Side-chain swaps in a minibinder against a DUF4287 domain-containing protein

The surface this binder covers, on a bacterial DUF4287 domain-containing protein, spans a group of helices, a run of strands and the loops nearby. It mixes exposed aromatic and aliphatic side chains with serines, arginines and lysines. The binder, 74 residues long, lays two helices across it. All structures and binding changes here come from computation on predicted interfaces, not from measurement.

Target sequence: MTLSISETAVVKGTGQPWSHWQSWLHSIHASELTHKEIASKLAEQPGISGWWAQMLAVQFEQSIGRRVAGQDCSGSFSVSVSKTLGGSMDDALACWQQLVQGCTDFSDIAISRGPDISSTEKWRYWRCGLADGSRVNINIYQKSPDKASLTVQHDKLESSEQVEHWRAYWKERLKTLNT

Starting binder: QNDDDEFDKVSIYIQDKYHDEAIEFIKIVEDDDDDDDDDDDDDDDDDEIDKALELPNIILGDMVYEFYKNFVNQ

Predicted complex (target, then binder):
């Protein structure tokens, strides 16, 4: 089974390798449980946060074929493409806004809602909806004092084919994004 | 329209609530790449990082969807 989650990240986040959690999940017959039940039982384990319970549950469900890569619990697909930019997360947001200034569509799919900009202390967001019902989320955080991470998260997609189309589109579009 | 606005509010709330874990996971993945700041040629290291970040975003989306569904369905 091909894992989508980093082995190093699993050890750092849970104190145990993936092989430990895979064996444990099989021992409790997790293949017969719902996602919520799997995550709940994982969260009861020593040292497992609610976040890591979700990570391990999704990885297990992918490993047994209950989830296709990129698929969420609603059955929809998403894709993420990131770029690291110099400067602050406010600089990155401004750079993104310049890149998309005047756009009425992405890949000939019209922007039907937004864009909307919002923020928290540590995040900057730019979001819109497309005419096909999908959503485009730009999530920005301060990676280090002089670098920001900008991620395009495109969700509510209908198929794996759409995932690959939008992955290629966003990778190309982000090549020209510079601070 | 109102449903989309409420979904966006829930999304921001979940991001803020789980922000430390999501950032720490992303940092672990980026440190595993362990590439210095040399010139980019044309390798696939960015593709591996993008794939690794998909899981955090799926999980955040799952959390947002489950929270919103419970809110709406009572």
């Amino acid at each position: 089974m091909t894992l989508s989650i980093s082995e190093t990240a699993v050890v750092k986040g849970t104190g145990q390798p993936w092989s430990h959690w895979q064996s444990w999940l099989h021992s409790i017959h997790a293949s017969e449980l719902t996602h919520k039940e799997i995550a709940s039982k994982l969260a009861e384990q020593p040292g497992i946060s609610g976040w890591w319970a979700q990570m391990l549950a999704v990885q297990f469900e992918q490993s047994i074929g209950r989830r296709v890569a990129g698929q969420d619990c609603s059955g929809s697909f998403s894709v993420s493409v990131s770029k690291t930019l110099g400067g602050s997360m406010d600089d990155a947001l401004a750079c993104w806004q310049q890149l998309v200034q005047g756009c009425t569509d992405f890949s000939d799919i019209a922007i039907s809602r937004g864009p909307d900009i919002s923020s928290t202390e540590k995040w900057r967001y730019w979001r819109c909806g497309l005419a096909d019902g999908s959503r485009v989320n730009i999530n920005i955080y301060q990676k280090s004092p002089d670098k920001a991470s900008l991620t395009v998260q495109h969700d509510k997609l209908e198929s794996s084919e759409q995932v690959e189309h939008w992955r290629a589109y966003w990778k190309e579009r982000l090549k020209t994004l510079n601070t | 329209q109102n449903d989309d606005d409420e979904f966006d509010k829930v999304s921001i709330y979940i991001q803020d609530k789980y922000h430390d874990e999501a950032i720490e996971f992303i940092k672990i993945v980026e440190d595993d790449d362990d590439d210095d700041d040399d010139d980019d040629d044309d390798d696939d290291d960015d593709d591996e990082i993008d794939k690794a970040l998909e899981l955090p975003n799926i999980i955040l989306g799952d959390m947002v969807y489950e929270f919103y569904k419970n809110f709406v369905n009572q």

Each candidate is compared with the baseline, the best design so far. Swapped residues are always the binder's, and the partners they touch are the target's.

The first candidate is Q15->R + D62->Q. In helix 1, Q15 grazes target Y125 and N139. In helix 2, D62 forms a salt bridge with R67 and bonds to the C73 backbone, but sits near the like-charged D72. This variant may well bind as tightly as the baseline, which stays. R15 packs on Y125 and N139 and hydrogen-bonds to Q153, while the new glutamine bonds to H35 and R67. Losing a salt bridge may offset relieving a repulsion.

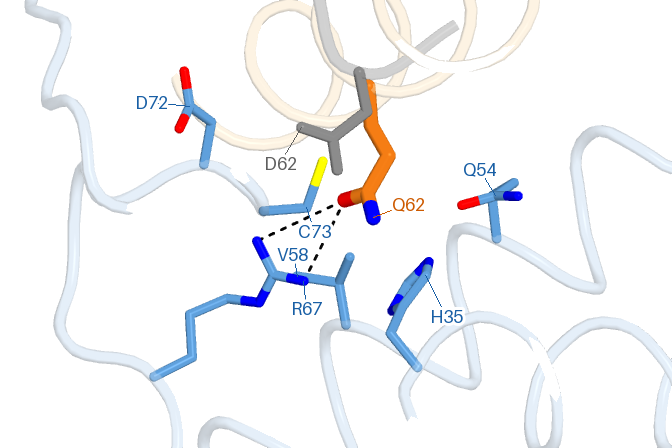
D62->Q near target H35, R67, D72 and C73, with the old side chain gray, the new one orange and target residues blue. Each close-up shows one of several predicted models, with close polar atoms joined by dashes; a bond that most other predictions lack is treated as absent in the text.

Next is E21->Q + I59->Q. E21 rests on target W51, and I59 packs against W51, Q54 and M55. Computed for the pair: weaker binding, so it is dropped. The variant has no reliable pose from which to read contacts. A polar amide may suit the greasy surroundings of I59 poorly, but the swaps cannot be separated.

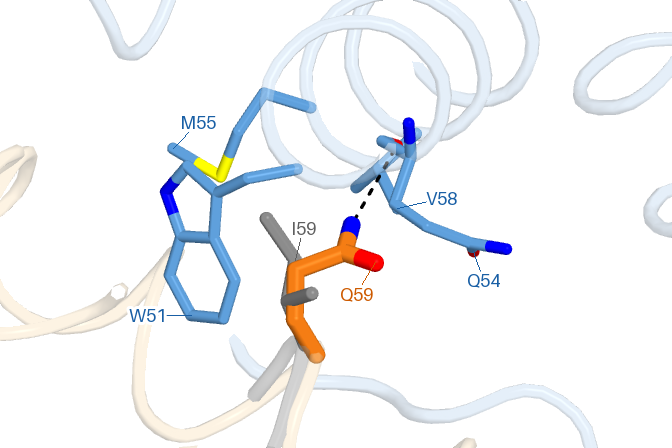
I59->Q with target W51, Q54, M55 and V58.

D50->V replaces a helix 2 aspartate that packs on target V81, bonds to the S82 backbone and pairs with K171. Predicted recognition of the target is intact, and the baseline is unchanged. The valine gives up those contacts and only brushes R167, which suggests that they contribute little overall.

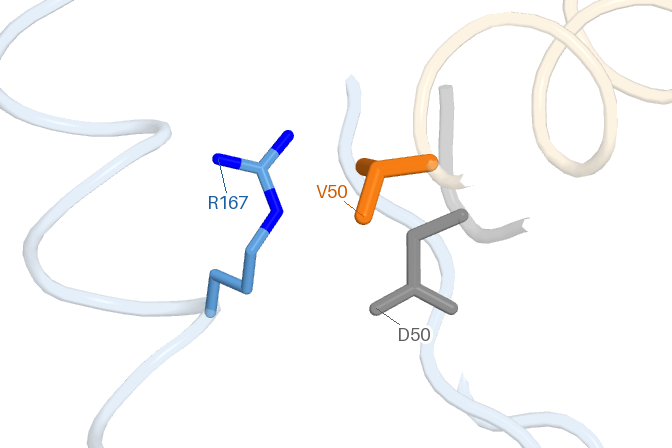
D50->V near target R167, with the old binder laid onto the new pose.

A22->Y changes a helix 1 alanine that lies against target W51. Set against the baseline, the variant is predicted to bind far more tightly, and it becomes the new baseline. Y22 keeps W51 and also reaches W123. Its ring probably fills space that a methyl group leaves empty, burying aromatic surface on both the helical and the loop tryptophan.

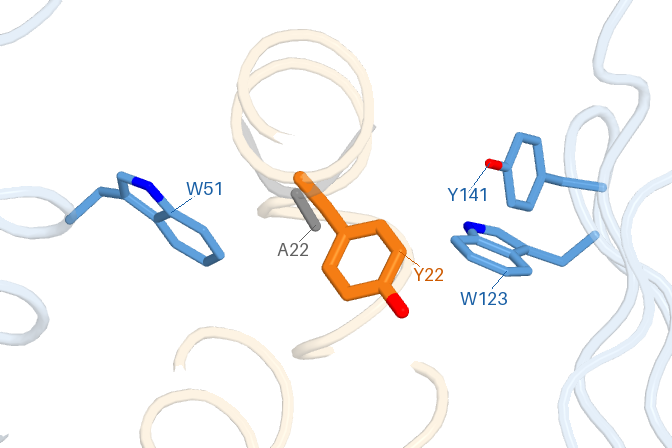
A22->Y with target W51, W123 and Y141.

In Q1->E + D50->S, the terminal Q1 skims target R113, while D50 now packs on V81 and bonds to the side chain and backbone of S82. With these swaps, the modelled binder appears to hold the target just as tightly, and neither is kept. E1 finds no lasting partner, and S50 retains V81 and the backbone bond. As with valine, position 50 seems not to need its charge.

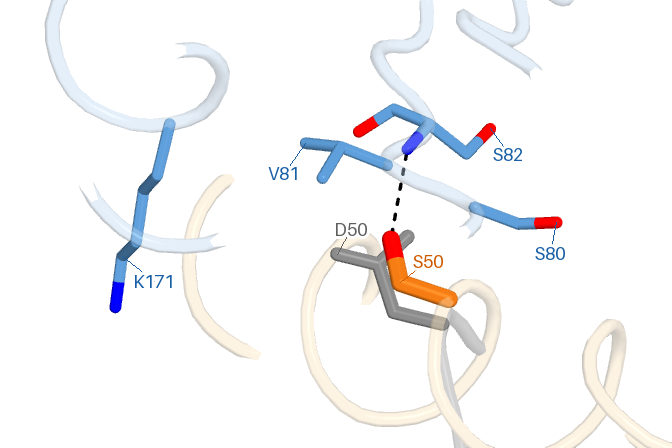
D50->S with target S80, V81, S82 and K171.

D46->Q alters a helix 2 residue in faint contact with target S82, K83 and T84. Taken alone, the swap may well leave predicted binding level with the baseline, which stands. Q46 hydrogen-bonds to the side chain and backbone of S82. Such bonds may do little more than replace bonds to water.

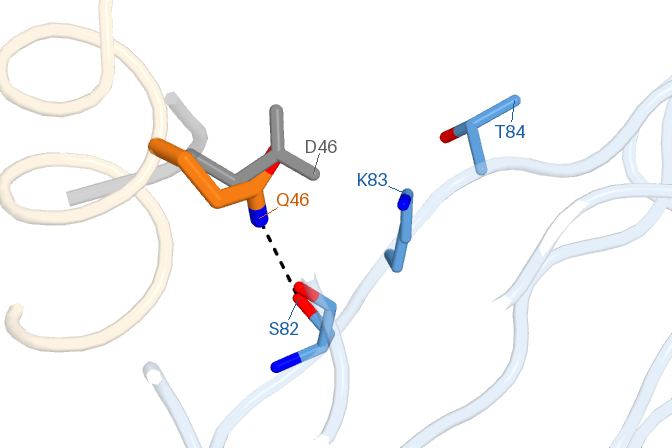
D46->Q beside target S82, K83 and T84.

H19->P + L53->A touches both helices. H19 packs on target K122 and W123 and hydrogen-bonds to W123, and L53 lightly meets S82 and T151. Computed for this pair: much weaker binding, and it is discarded. No dependable pose emerges. Proline lacks the backbone amide hydrogen that a helix needs and could distort helix 1, though this candidate alone cannot assign the blame.

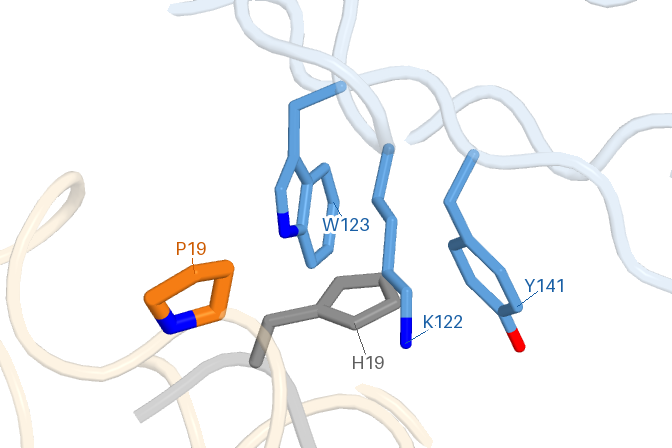
H19->P with target K122, W123 and Y141.

D44->I + D62->A combines a loop position that has no stable target contact with the aspartate that pairs with target R67 and bonds to the C73 backbone. Predicted recognition is poorer, so the baseline holds. I44 also finds no partner, A62 merely packs on C73, and binder Y65 loses C73. Since glutamine was tolerated at 62, the missing polar bonds may matter more than the charge, although the loop swap could contribute.

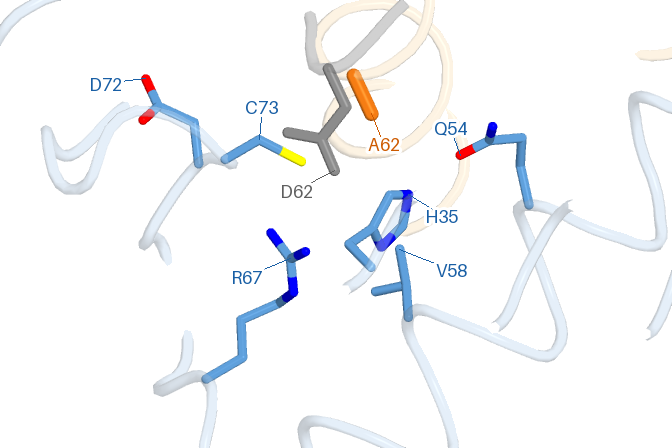
D62->A with target H35, R67, D72 and C73.

L53->A now comes by itself, shortening the leucine at the edge of target S82 and T151. Variant and baseline are predicted to bind about the same, and the leucine stays. A53 makes no persistent contact. This side chain looks dispensable, which points to the proline at 19 as the main trouble in the earlier pair.

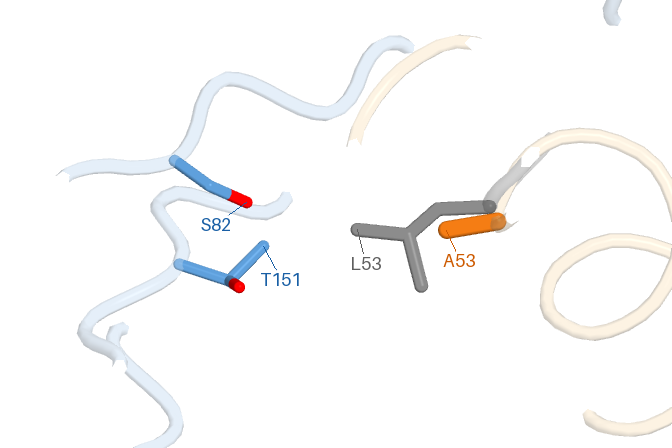
L53->A near target S82 and T151.

In D46->K + I59->L, D46 grazes the target strand around K83, and I59 packs on W51, Q54, M55 and V58. With both swaps, the modelled binder appears to bind less tightly, and they are set aside. K46 has no steady partner, and L59 keeps its neighbors except V58. Leucine's different branching may fit less well, or the lysine may be unwelcome near K83.

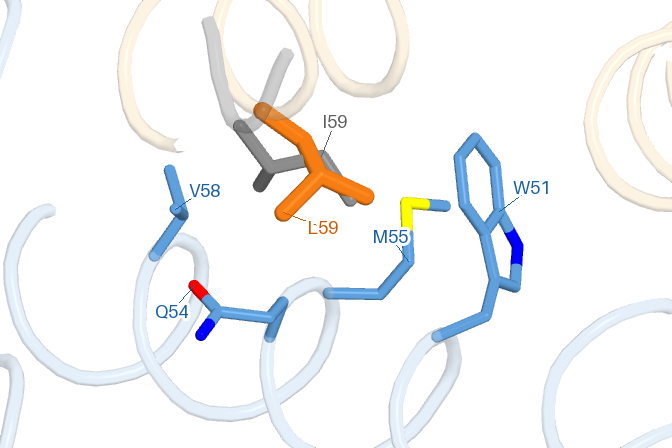
I59->L with target W51, Q54, M55 and V58.

E66->D shortens a helix 2 glutamate that just reaches target C73. Taken alone, this variant may well match the baseline in predicted binding, and it is not carried forward. D66 falls out of steady contact, so the position probably lies outside the working interface.

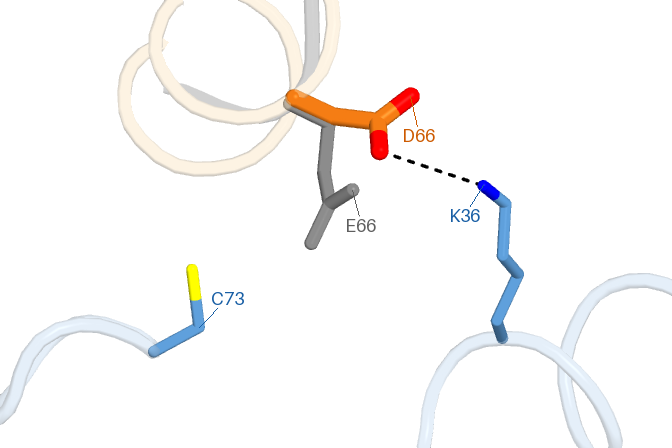
E66->D near target K36 and C73.

Y18->M + E54->M follows. Y18 packs on target W51, while E54 packs on A69 and bonds to the G70 backbone. Computed for the two methionines: weaker binding, leaving the baseline in place. They still touch W51 and A69 respectively, but the G70 bond goes, as do the bonds from binder H19 to target W123 and binder D32 to target T8. That G70 bond also vanished harmlessly with L53->A, so the lost ring at 18 is a plausible, unisolated cause.

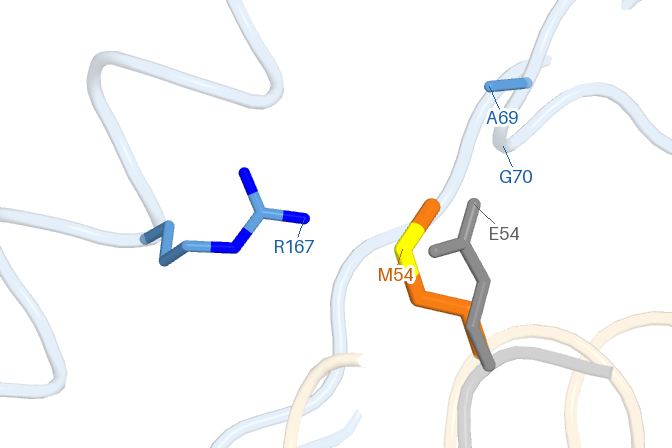
E54->M with target A69, G70 and R167.

I12->T + D32->E changes widely separated parts of helix 1. I12 packs on target Y125, and D32 hydrogen-bonds to S6 and T8. Predicted recognition is better, and both swaps enter the baseline. T12 keeps Y125 and adds a hydrogen bond to R127, while the longer E32 keeps its partners and also reaches the T8 backbone. Either could account for the gain, since each adds a polar bond without surrendering packing.

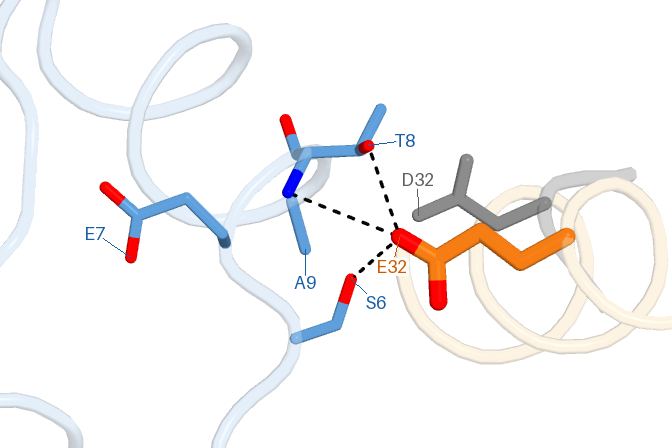
D32->E with target S6, E7, T8 and A9.

In Q15->W + E21->D, Q15 now packs on target W123 and Y125, bonding to Y125 and, through its backbone, to W123. E21 leans on W51. Against the baseline, the variant is predicted to bind more tightly, and it takes over. W15 keeps the backbone bond and spreads across W123, Y125, N139 and Q153, while binder D16 picks up the bond to Y125. D21 still touches W51. The broad indole covering the strands is the likelier source of the gain, though it is not tested alone.

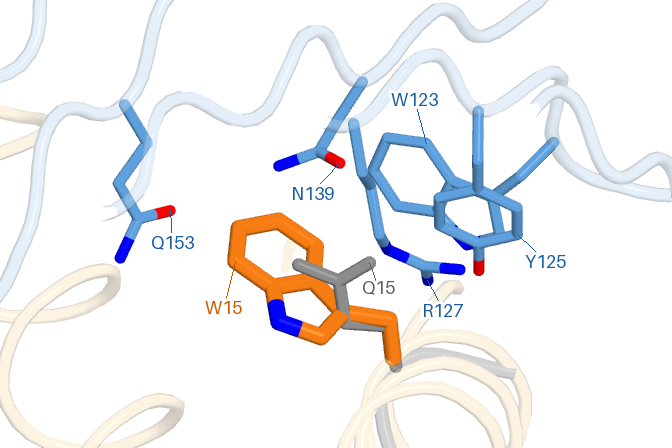
Q15->W with target W123, Y125, R127, N139 and Q153.

F7->W + F25->Y enlarges two helix 1 aromatics. F7 lies on target R135, and F25 sits among I5, A9, W52 and M55. With these swaps, the modelled binder appears to bind just as tightly, so the phenylalanines remain. W7 still lies on R135, and Y25 trades I5 for packing on S6 and a bond to its backbone. The existing rings probably already supply the useful packing.

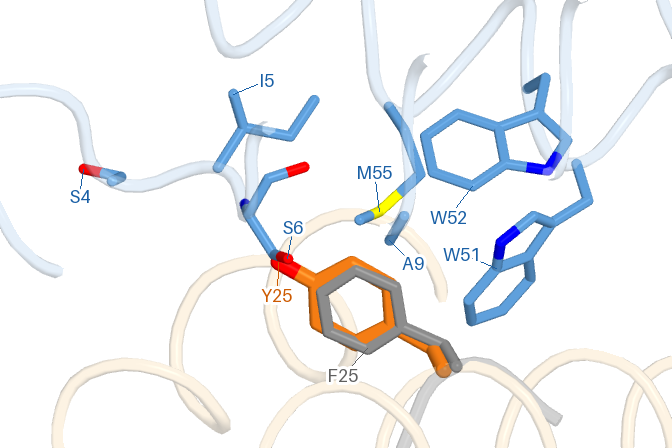
F25->Y with target I5, S6, A9, W51, W52 and M55.

L55->F + I59->A alters neighbors on one face of helix 2. L55 packs on target I5, M55 and V58, and I59 on W51, Q54, M55 and V58. Together, the swaps may well leave predicted binding as it is, and the baseline stays. F55 extends to target L3, S4 and Q59 while keeping I5 and M55, and A59 retains only Q54 and M55. The larger ring may compensate for the smaller neighbor, or position 59 may tolerate lost bulk better than a mismatched side chain.

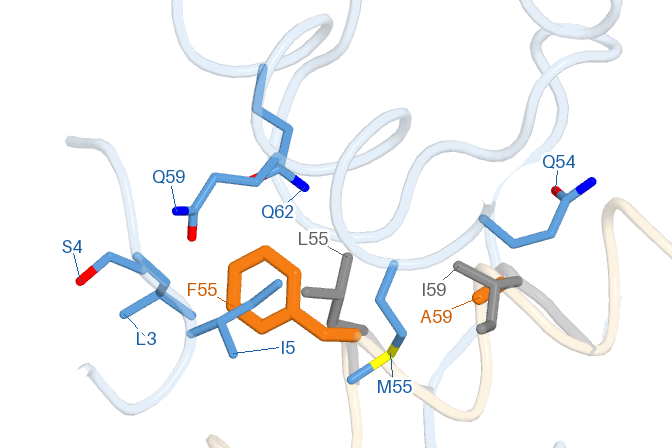
L55->F + I59->A with target L3, S4, I5, Q54, M55 and Q59.

In E32->Q + P56->A, E32 bonds to target S6 and T8, and P56 packs on W51 and M55. Computed for the pair: essentially unaltered binding, and neither is adopted. Q32 keeps only the S6 bond, and A56 only W51. Neither the charge at 32 nor its hold on T8 seems essential, which cautions against crediting E32 for the earlier gain.

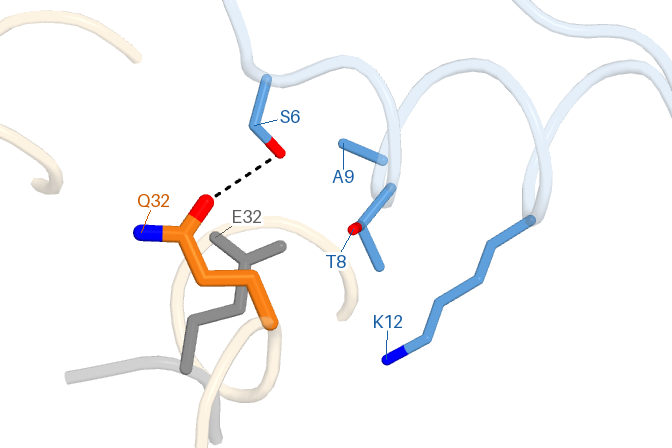
E32->Q with target S6, T8, A9 and K12.

The best design overall carries I12->T + Q15->W + E21->D + A22->Y + D32->E. It is predicted to bind far more tightly than the starting binder, with a confidently modelled interface.

Final binder: QNDDDEFDKVSTYIWDKYHDDYIEFIKIVEDEDDDDDDDDDDDDDDDEIDKALELPNIILGDMVYEFYKNFVNQ

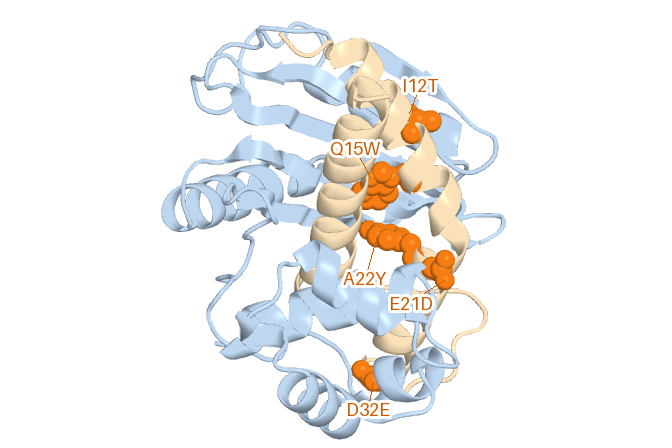
The whole final complex, with the target pale blue, the binder pale orange and side chains that differ from the start as orange spheres.

Above all, the predictions favor aromatic coverage of the target's exposed tryptophans and adjacent strands. The clearest case is tyrosine at binder position 22, touching target W51 and W123. Tryptophan at 15, over W123, Y125, N139 and Q153, is favored alongside aspartate at 21. Binder Y18, F25, L55 and I59 complete the nonpolar packing around target I5, W51, W52, M55 and V58, with some room to redistribute bulk.

Around that core, the predictions favor polar partners: threonine at binder 12 for target R127, a hydrogen-bonding side chain at 32 for S6, and aspartate or glutamine at 62 for R67. Binder acids also pair with target R113, R135, K143 and K171, though their worth is largely untested. The swaps tried singly at binder 46, 50, 53 and 66 change little. The chief thing to avoid is proline at 19. Glutamine or leucine at 59, alanine at 62 and methionine at 18 also warrant caution, though each is predicted to weaken binding only as part of a pair, where its companion may share the blame.